The starting design was a 63-residue minibinder that laid two helices and their connecting loop against an MmcQ/YjbR family DNA-binding protein from Brevibacterium.

Target: MDRDAVLAFVADEFSIEPDFSWMHHPDYAVLRHADTGKWFALVMDVPAEKLGLAGDAVHEVMNIKVDPDELDALLDGGGVLPAYHMHKGSWASVLLGDAEDALDAAEVQRLIRASFALTPGW

Starting binder: MILTPEERREARLGLIYAKRGRRYAKQDLRDNPGQSGELVQILKDNIVYYKNKIKEYEAALAQ

Structure prediction before any mutation:
């Protein structure tokens, strides 16, 4: 599942359009609850070095809030990294697009739904 | 410095979006403990940027 597919899924599932209001990163998509404005996902293009990865590739990455009890299993399974920018005990970074170890679309969608359910609880 | 009707409509929309952008950046900074220093600075810069855009649009619409 790539960035465009994530944004389409969120629009279809939640009737939410992305917020592109970050002046330093106008291409970052912030996915917010319509009622509170609190974000449940952040979709970014991130250089490999900022993710602790080898090489000079730019990765499509989605930050989502995670159940702390699930976090270790997610990090061990591949396709998921310690959160970029956000609290690493509560968030994770999901690799999107054509990455060989990328999560299945169903698992990406499950994680988006889970994050949506967890984020008003901040 | 007289705005056309279309320029006035665009300025009103711009003002709405700038106010929303400033409000969101303040909320994001407040509500997300443990965020990186880089993200904190991004949000602070957004607050300043949209504050200035609000002033610009308000001044334009006042004429």
């Amino acid at each position: 599942m790539d960035r465009d597919a994530v944004l389409a899924f969120v629009a279809d599932e939640f009737s939410i359009e992305p917020d592109f209001s970050w002046m330093h990163h106008p291409d970052y998509a912030v996915l917010r609850h319509a009622d509170t404005g609190k974000w449940f996902a952040l979709v970014m293009d991130v250089p490999a070095e900022k993710l602790g990865l080898a090489g000079d590739a730019v990765h499509e990455v989605m930050n989502i809030k995670v159940d702390p009890d699930e976090l270790d299993a997610l990090l061990d399974g591949g396709g998921v990294l310690p959160a970029y920018h956000m609290h690493k005990g509560s968030w994770a970074s999901v690799l999107l697009g054509d990455a060989e170890d990328a999560l299945d679309a169903a698992e990406v969608q499950r994680l988006i739904r889970a994050s949506f359910a967890l984020t008003p609880g901040w | 410095m007289i705005l056309t009707p279309e320029e006035r409509r665009e300025a009103r929309l711009g003002l709405i979006y700038a106010k929303r952008g400033r409000r969101y950046a303040k909320q994001d900074l407040r509500d997300n403990p443990g965020q990186s220093g880089e993200l904190v600075q991004i949000l602070k810069d957004n607050i300043v940027y949209y504050k200035n855009k609000i002033k610009e649009y308000e001044a334009a619409l006042a004429q």

On the first helix, Asp28 formed a salt bridge with the target's Arg32. The loop met the target's Trp39 and His85, and the second helix ran along target residues Ser21 to His25. All structures and effects on binding here were computed, not measured, and may be mistaken.

## Design 1

Replacing the binder's glutamine 27 with glutamate, proline 33 with arginine and leucine 39 with arginine was predicted to be severely damaging. No reliable pose emerged. Leu39 had rested against the target's Trp22 and His85, where a long, charged side chain may fit poorly.

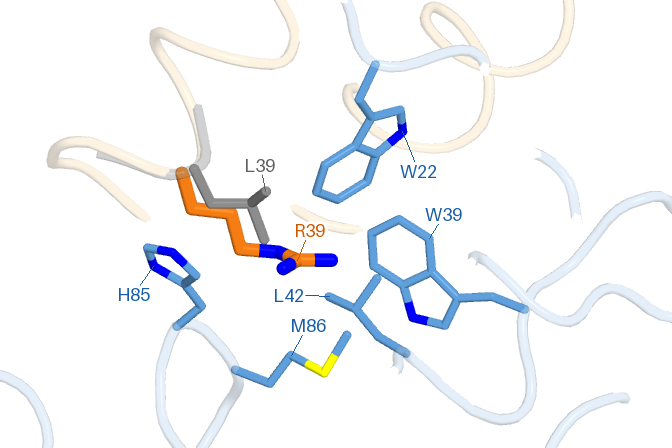
Leucine 39 to arginine, overlaid on the earlier pose near target Trp22 and His85, with the old side chain gray, the new orange and the target blue. Only one of the repeated predictions is pictured each time, with dashes for its possible hydrogen bonds; some don't hold up in repeat predictions, and the text doesn't count them.

## Design 2

With glutamine 35 to methionine and asparagine 46 to valine, the modelled interface improved. Met35 packed against the target's Trp39, which glutamine had only grazed. Val46 gave up a hydrogen bond to the target's Met23 backbone but stayed against Trp22. Nonpolar packing on these tryptophans probably helped, and both replacements were kept.

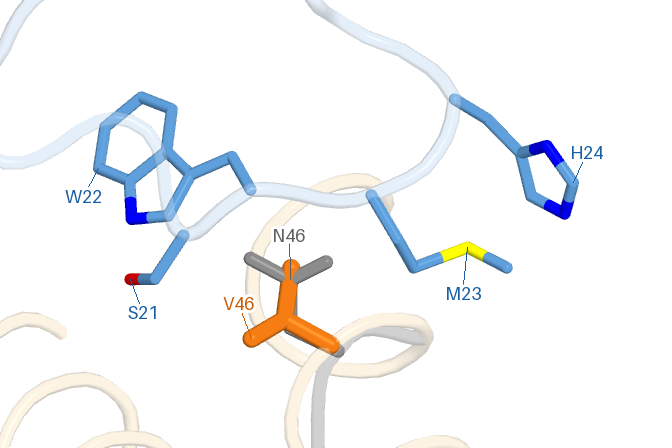
Asparagine 46 to valine, beside target Trp22 and Met23.

## Design 3

Glutamate 38 to methionine and tyrosine 50 to asparagine lowered predicted affinity relative to design 2. Met38 still touched the target's His85 but lost the salt bridge to Lys50, while Asn50 lost tyrosine's packing and hydrogen bond at target Ser21. Either loss could have mattered.

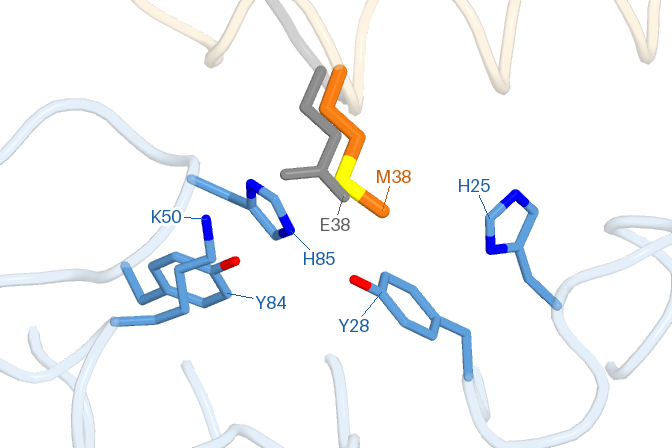
Glutamate 38 to methionine, near target Lys50 and His85.

## Design 4

Glycine 21 to arginine and isoleucine 42 to aspartate brought a predicted gain. Arg21 made a new salt bridge with the target's Asp19. Where isoleucine had only packed, Asp42 hydrogen-bonded to the backbone of target Met23 and His24, plausibly because a carboxylate suits exposed loop amides. This became the best design so far.

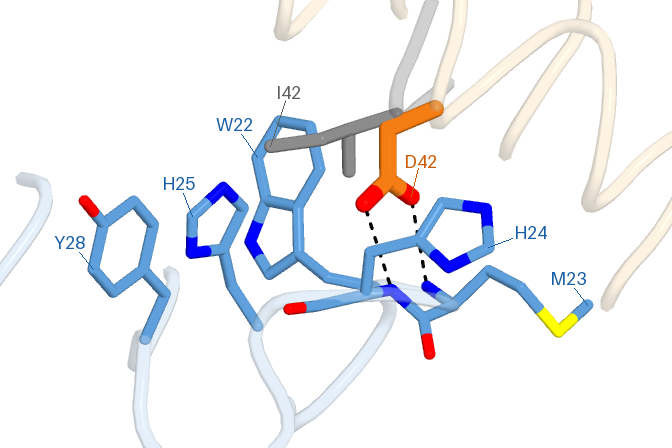
Isoleucine 42 to aspartate, against target Trp22 to His25.

## Design 5

Combining asparagine 32 to aspartate with glutamate 38 to arginine was computed to be strongly unfavorable. Asp32 added hydrogen bonds to the target's Trp39 and Trp91. However, Arg38 lost glutamate's bond to target His25 and put positive charge near Lys50, suggesting repulsion.

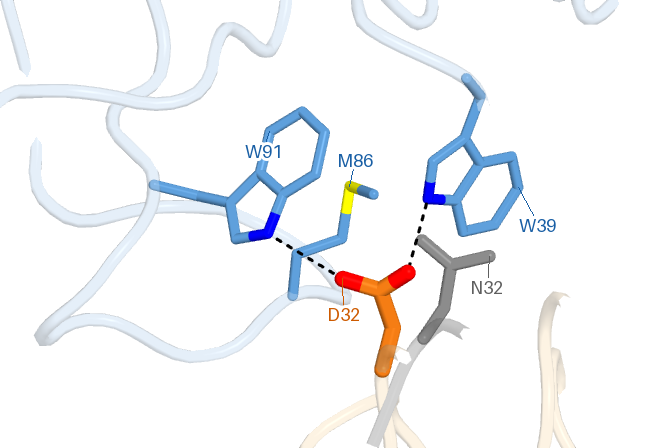
Asparagine 32 to aspartate, near target Trp39 and Trp91.

## Design 6

The modelled interface deteriorated with alanine 11 to valine, leucine 39 to alanine and valine 46 to asparagine. Position 11 stayed clear of the target. Ala39 retained target Trp22 and His85 but lost Tyr28, and Asn46 traded packing on Trp22 for a bond to the Ser21 backbone. Design 4 remained the reference.

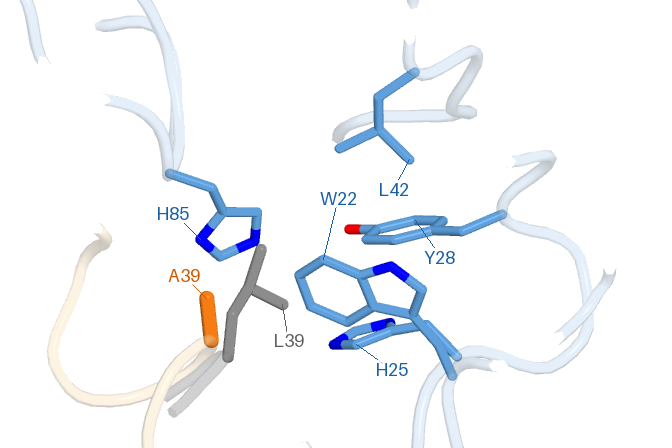
Leucine 39 to alanine, near target Trp22, Tyr28 and His85.

## Design 7

Glutamine 27 to asparagine, aspartate 42 to asparagine and leucine 43 to phenylalanine gave a predicted loss. The shorter Asn27 no longer reached the target's Thr36 backbone. Asn42 kept both backbone bonds but lacked the charge, and Phe43's added contact with target Trp39 apparently did not compensate.

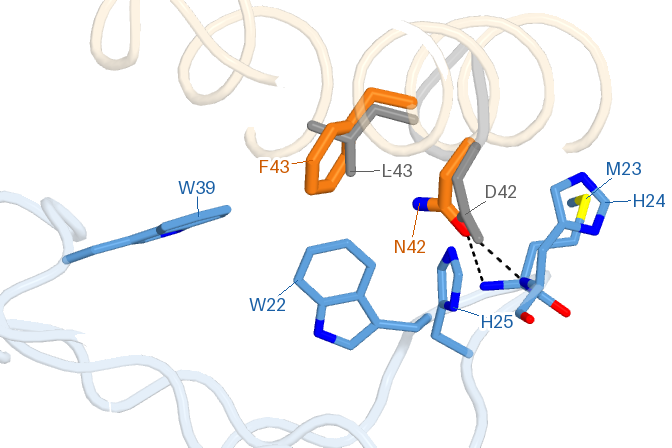
Aspartate 42 to asparagine and leucine 43 to phenylalanine, near target Trp22, His24 and Trp39.

## Design 8

Predicted affinity was much lower after aspartate 31 to glutamate, asparagine 32 to glutamine and valine 46 to leucine. Each lengthened a side chain, perhaps spoiling a close fit. Glu31 largely lost the target's Lys38, Gln32 stayed on Trp39, and Leu46 shifted from Trp22 toward Ser21.

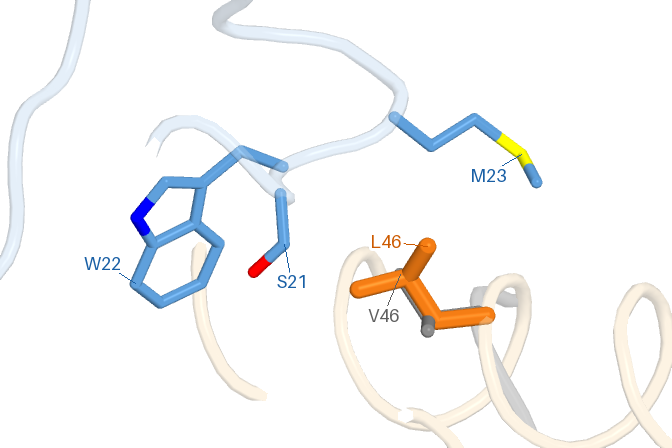
Valine 46 to leucine, beside target Ser21, Trp22 and Met23.

## Design 9

Glycine 34 to asparagine, leucine 39 to aspartate and tyrosine 49 to phenylalanine were together predicted to be very damaging. The binder had no dependable pose. As in design 1, charge had been introduced where Leu39 met the target's aromatic rings, though losing the loop glycine could also have hurt.

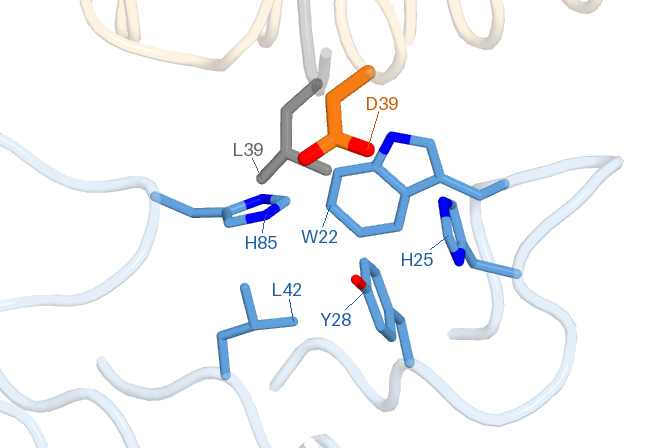
Leucine 39 to aspartate, near target Trp22, Tyr28 and His85.

## Design 10

With arginine 21 to leucine and aspartate 45 to serine, the modelled interface deteriorated sharply. Leu21 could not make the salt bridge to target Asp19, and Ser45 stayed on Met23 but lost the hydrogen bond to His24. Both polar links may have been valuable.

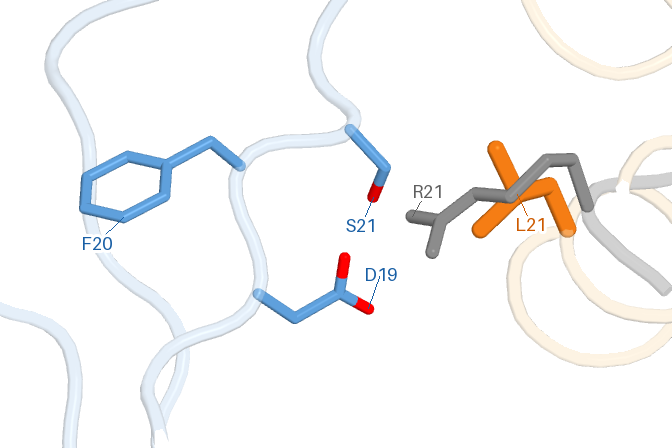
Arginine 21 to leucine, near target Asp19 and Ser21.

## Design 11

Methionine 1 to glycine, leucine 39 to alanine and valine 48 to threonine were computed to be favorable. Only position 39 touched the target, again keeping Trp22 and His85 while losing Tyr28. The binder's Asn32 and Met35 gained packing on target Met86, but that also happened in design 6, so it does not explain the improvement alone. Design 6 may have suffered from its other replacements. All three changes here were carried forward.

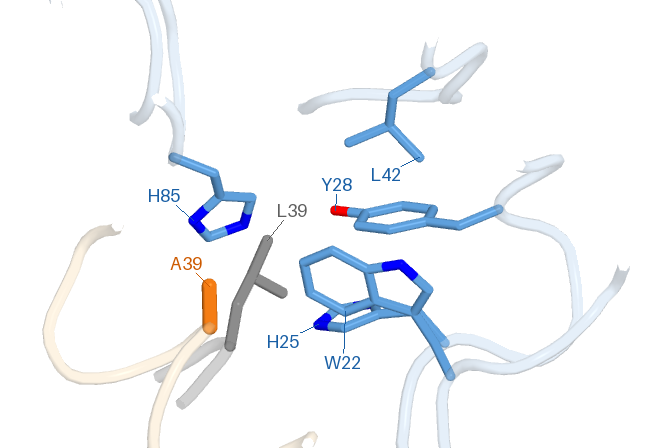
Leucine 39 to alanine, near target Trp22 and His85.

## Design 12

A large predicted loss against design 11 followed proline 33 to aspartate and valine 46 to tryptophan. Position 33 still only brushed target His87. Trp46 extended valine's contact with target Met23 to Ser21 and Trp22, so the contacts offered little explanation. Crowding or a less rigid binder loop were possibilities.

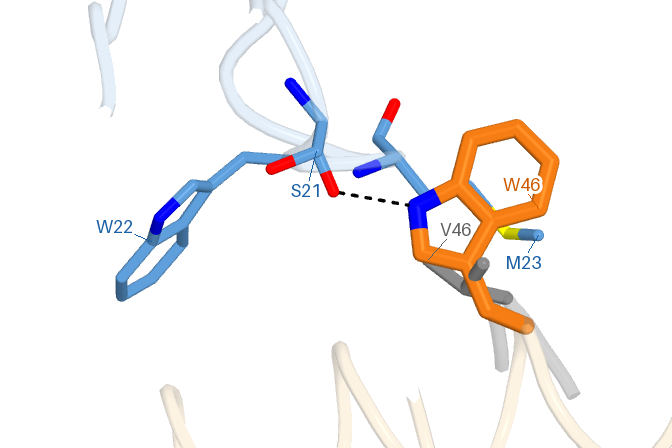
Valine 46 to tryptophan, against target Ser21, Trp22 and Met23.

## Design 13

Aspartate 28 to lysine, alanine 39 to isoleucine and aspartate 45 to glutamine were computed to be highly unfavorable. No trustworthy pose remained. Asp28 had paired with the target's Arg32 and hydrogen-bonded to Trp39, making its charge reversal a likely contributor.

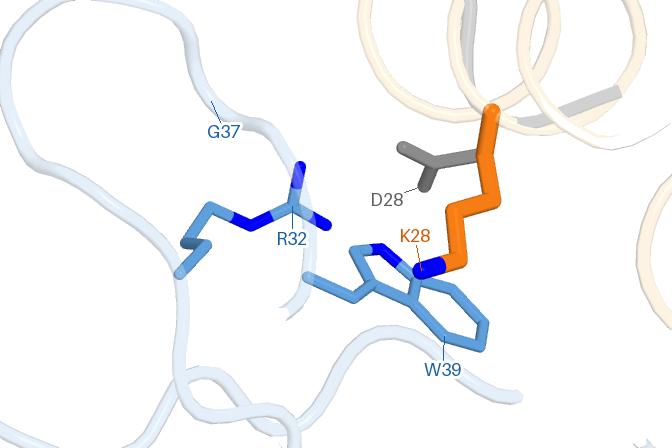
Aspartate 28 to lysine, overlaid on the earlier pose near target Arg32 and Trp39.

## Design 14

Predicted affinity fell steeply with arginine 21 to asparagine, alanine 39 to leucine and aspartate 42 to methionine. Leu39 touched the same target residues as alanine. More probably, the cost lay in Asn21 losing the bridge to target Asp19 and Met42 losing the backbone bonds to Met23 and His24.

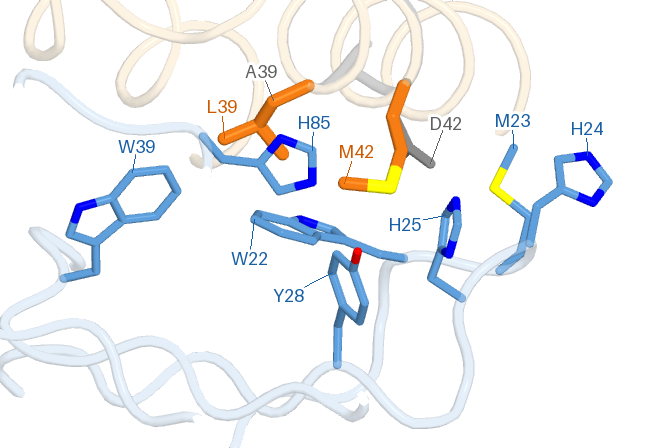
Aspartate 42 to methionine and alanine 39 to leucine, near target Trp22, His24 and His85.

## Design 15

Aspartate 31 to glutamate with methionine 35 to tryptophan produced a large predicted loss. As in design 8, Glu31 slipped away from the target's Lys38. Trp35 kept methionine's partners, target Trp39 and Met86, but the binder's Asn32 lost both, perhaps displaced by the bulky ring.

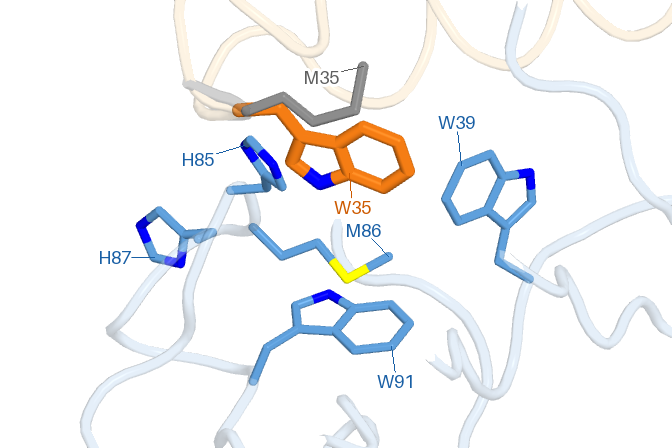
Methionine 35 to tryptophan, near target Trp39 and Met86.

## Design 16

Alanine 39 to valine and aspartate 45 to tyrosine were predicted to be damaging. Val39 kept alanine's packing and added a backbone hydrogen bond to target Trp22. Tyr45 packed on target His24 instead of hydrogen-bonding to it, possibly a poor trade.

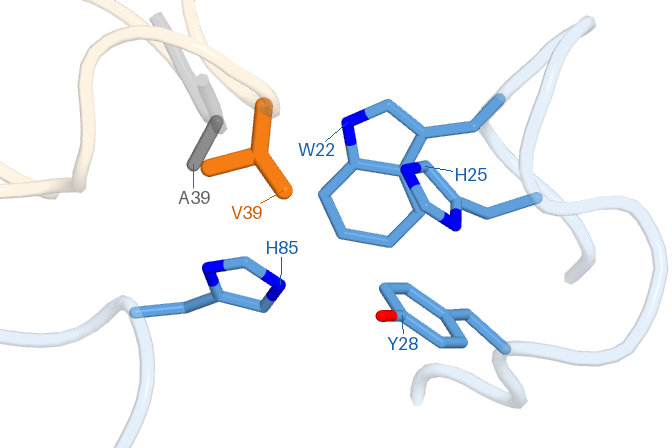
Alanine 39 to valine, near target Trp22 and His85.

## What the target wants

Design 11 was the best overall, with a confidently modelled interface and much higher predicted affinity than the start. It carried Gly1, Arg21, Met35, Ala39, Asp42, Val46 and Thr48.

Final binder: GILTPEERREARLGLIYAKRRRRYAKQDLRDNPGMSGEAVQDLKDVITYYKNKIKEYEAALAQ

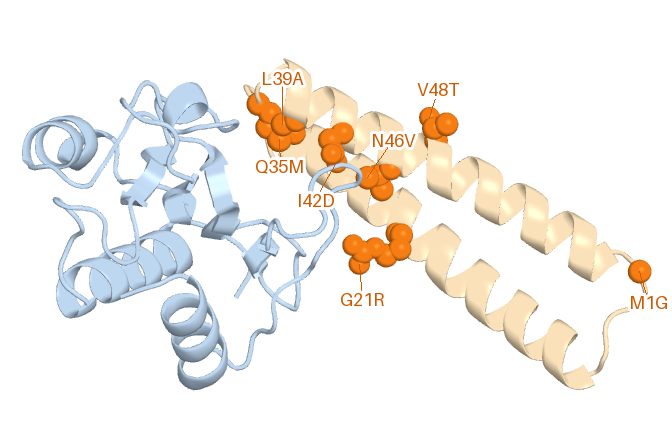
The final complex, with the target pale blue, the binder pale orange and side chains that differ from the start as orange spheres.

Because replacements came in groups, individual preferences remain inferences. The predictions favored complementary charges on the first helix: Arg21 for target Asp19, Asp28 for Arg32, and the short Asp31 beside Lys38. They also favored Gln27, long enough to reach the target's Thr36 backbone. In the loop, Asn32 and Met35 covered target Trp39 and Met86, while Ser36 hydrogen-bonded to His85.

On the second helix, they favored carboxylates at 38, 42 and 45, bonding to the target's Met23 to His25 stretch, and compact nonpolar side chains, Ala39 against Trp22 and His85 and Val46 against Met23. They argued against charge at 39, positive charge at 28 or 38, extra bulk at 35 or 46, and giving up the polar links at 21, 42 and 45.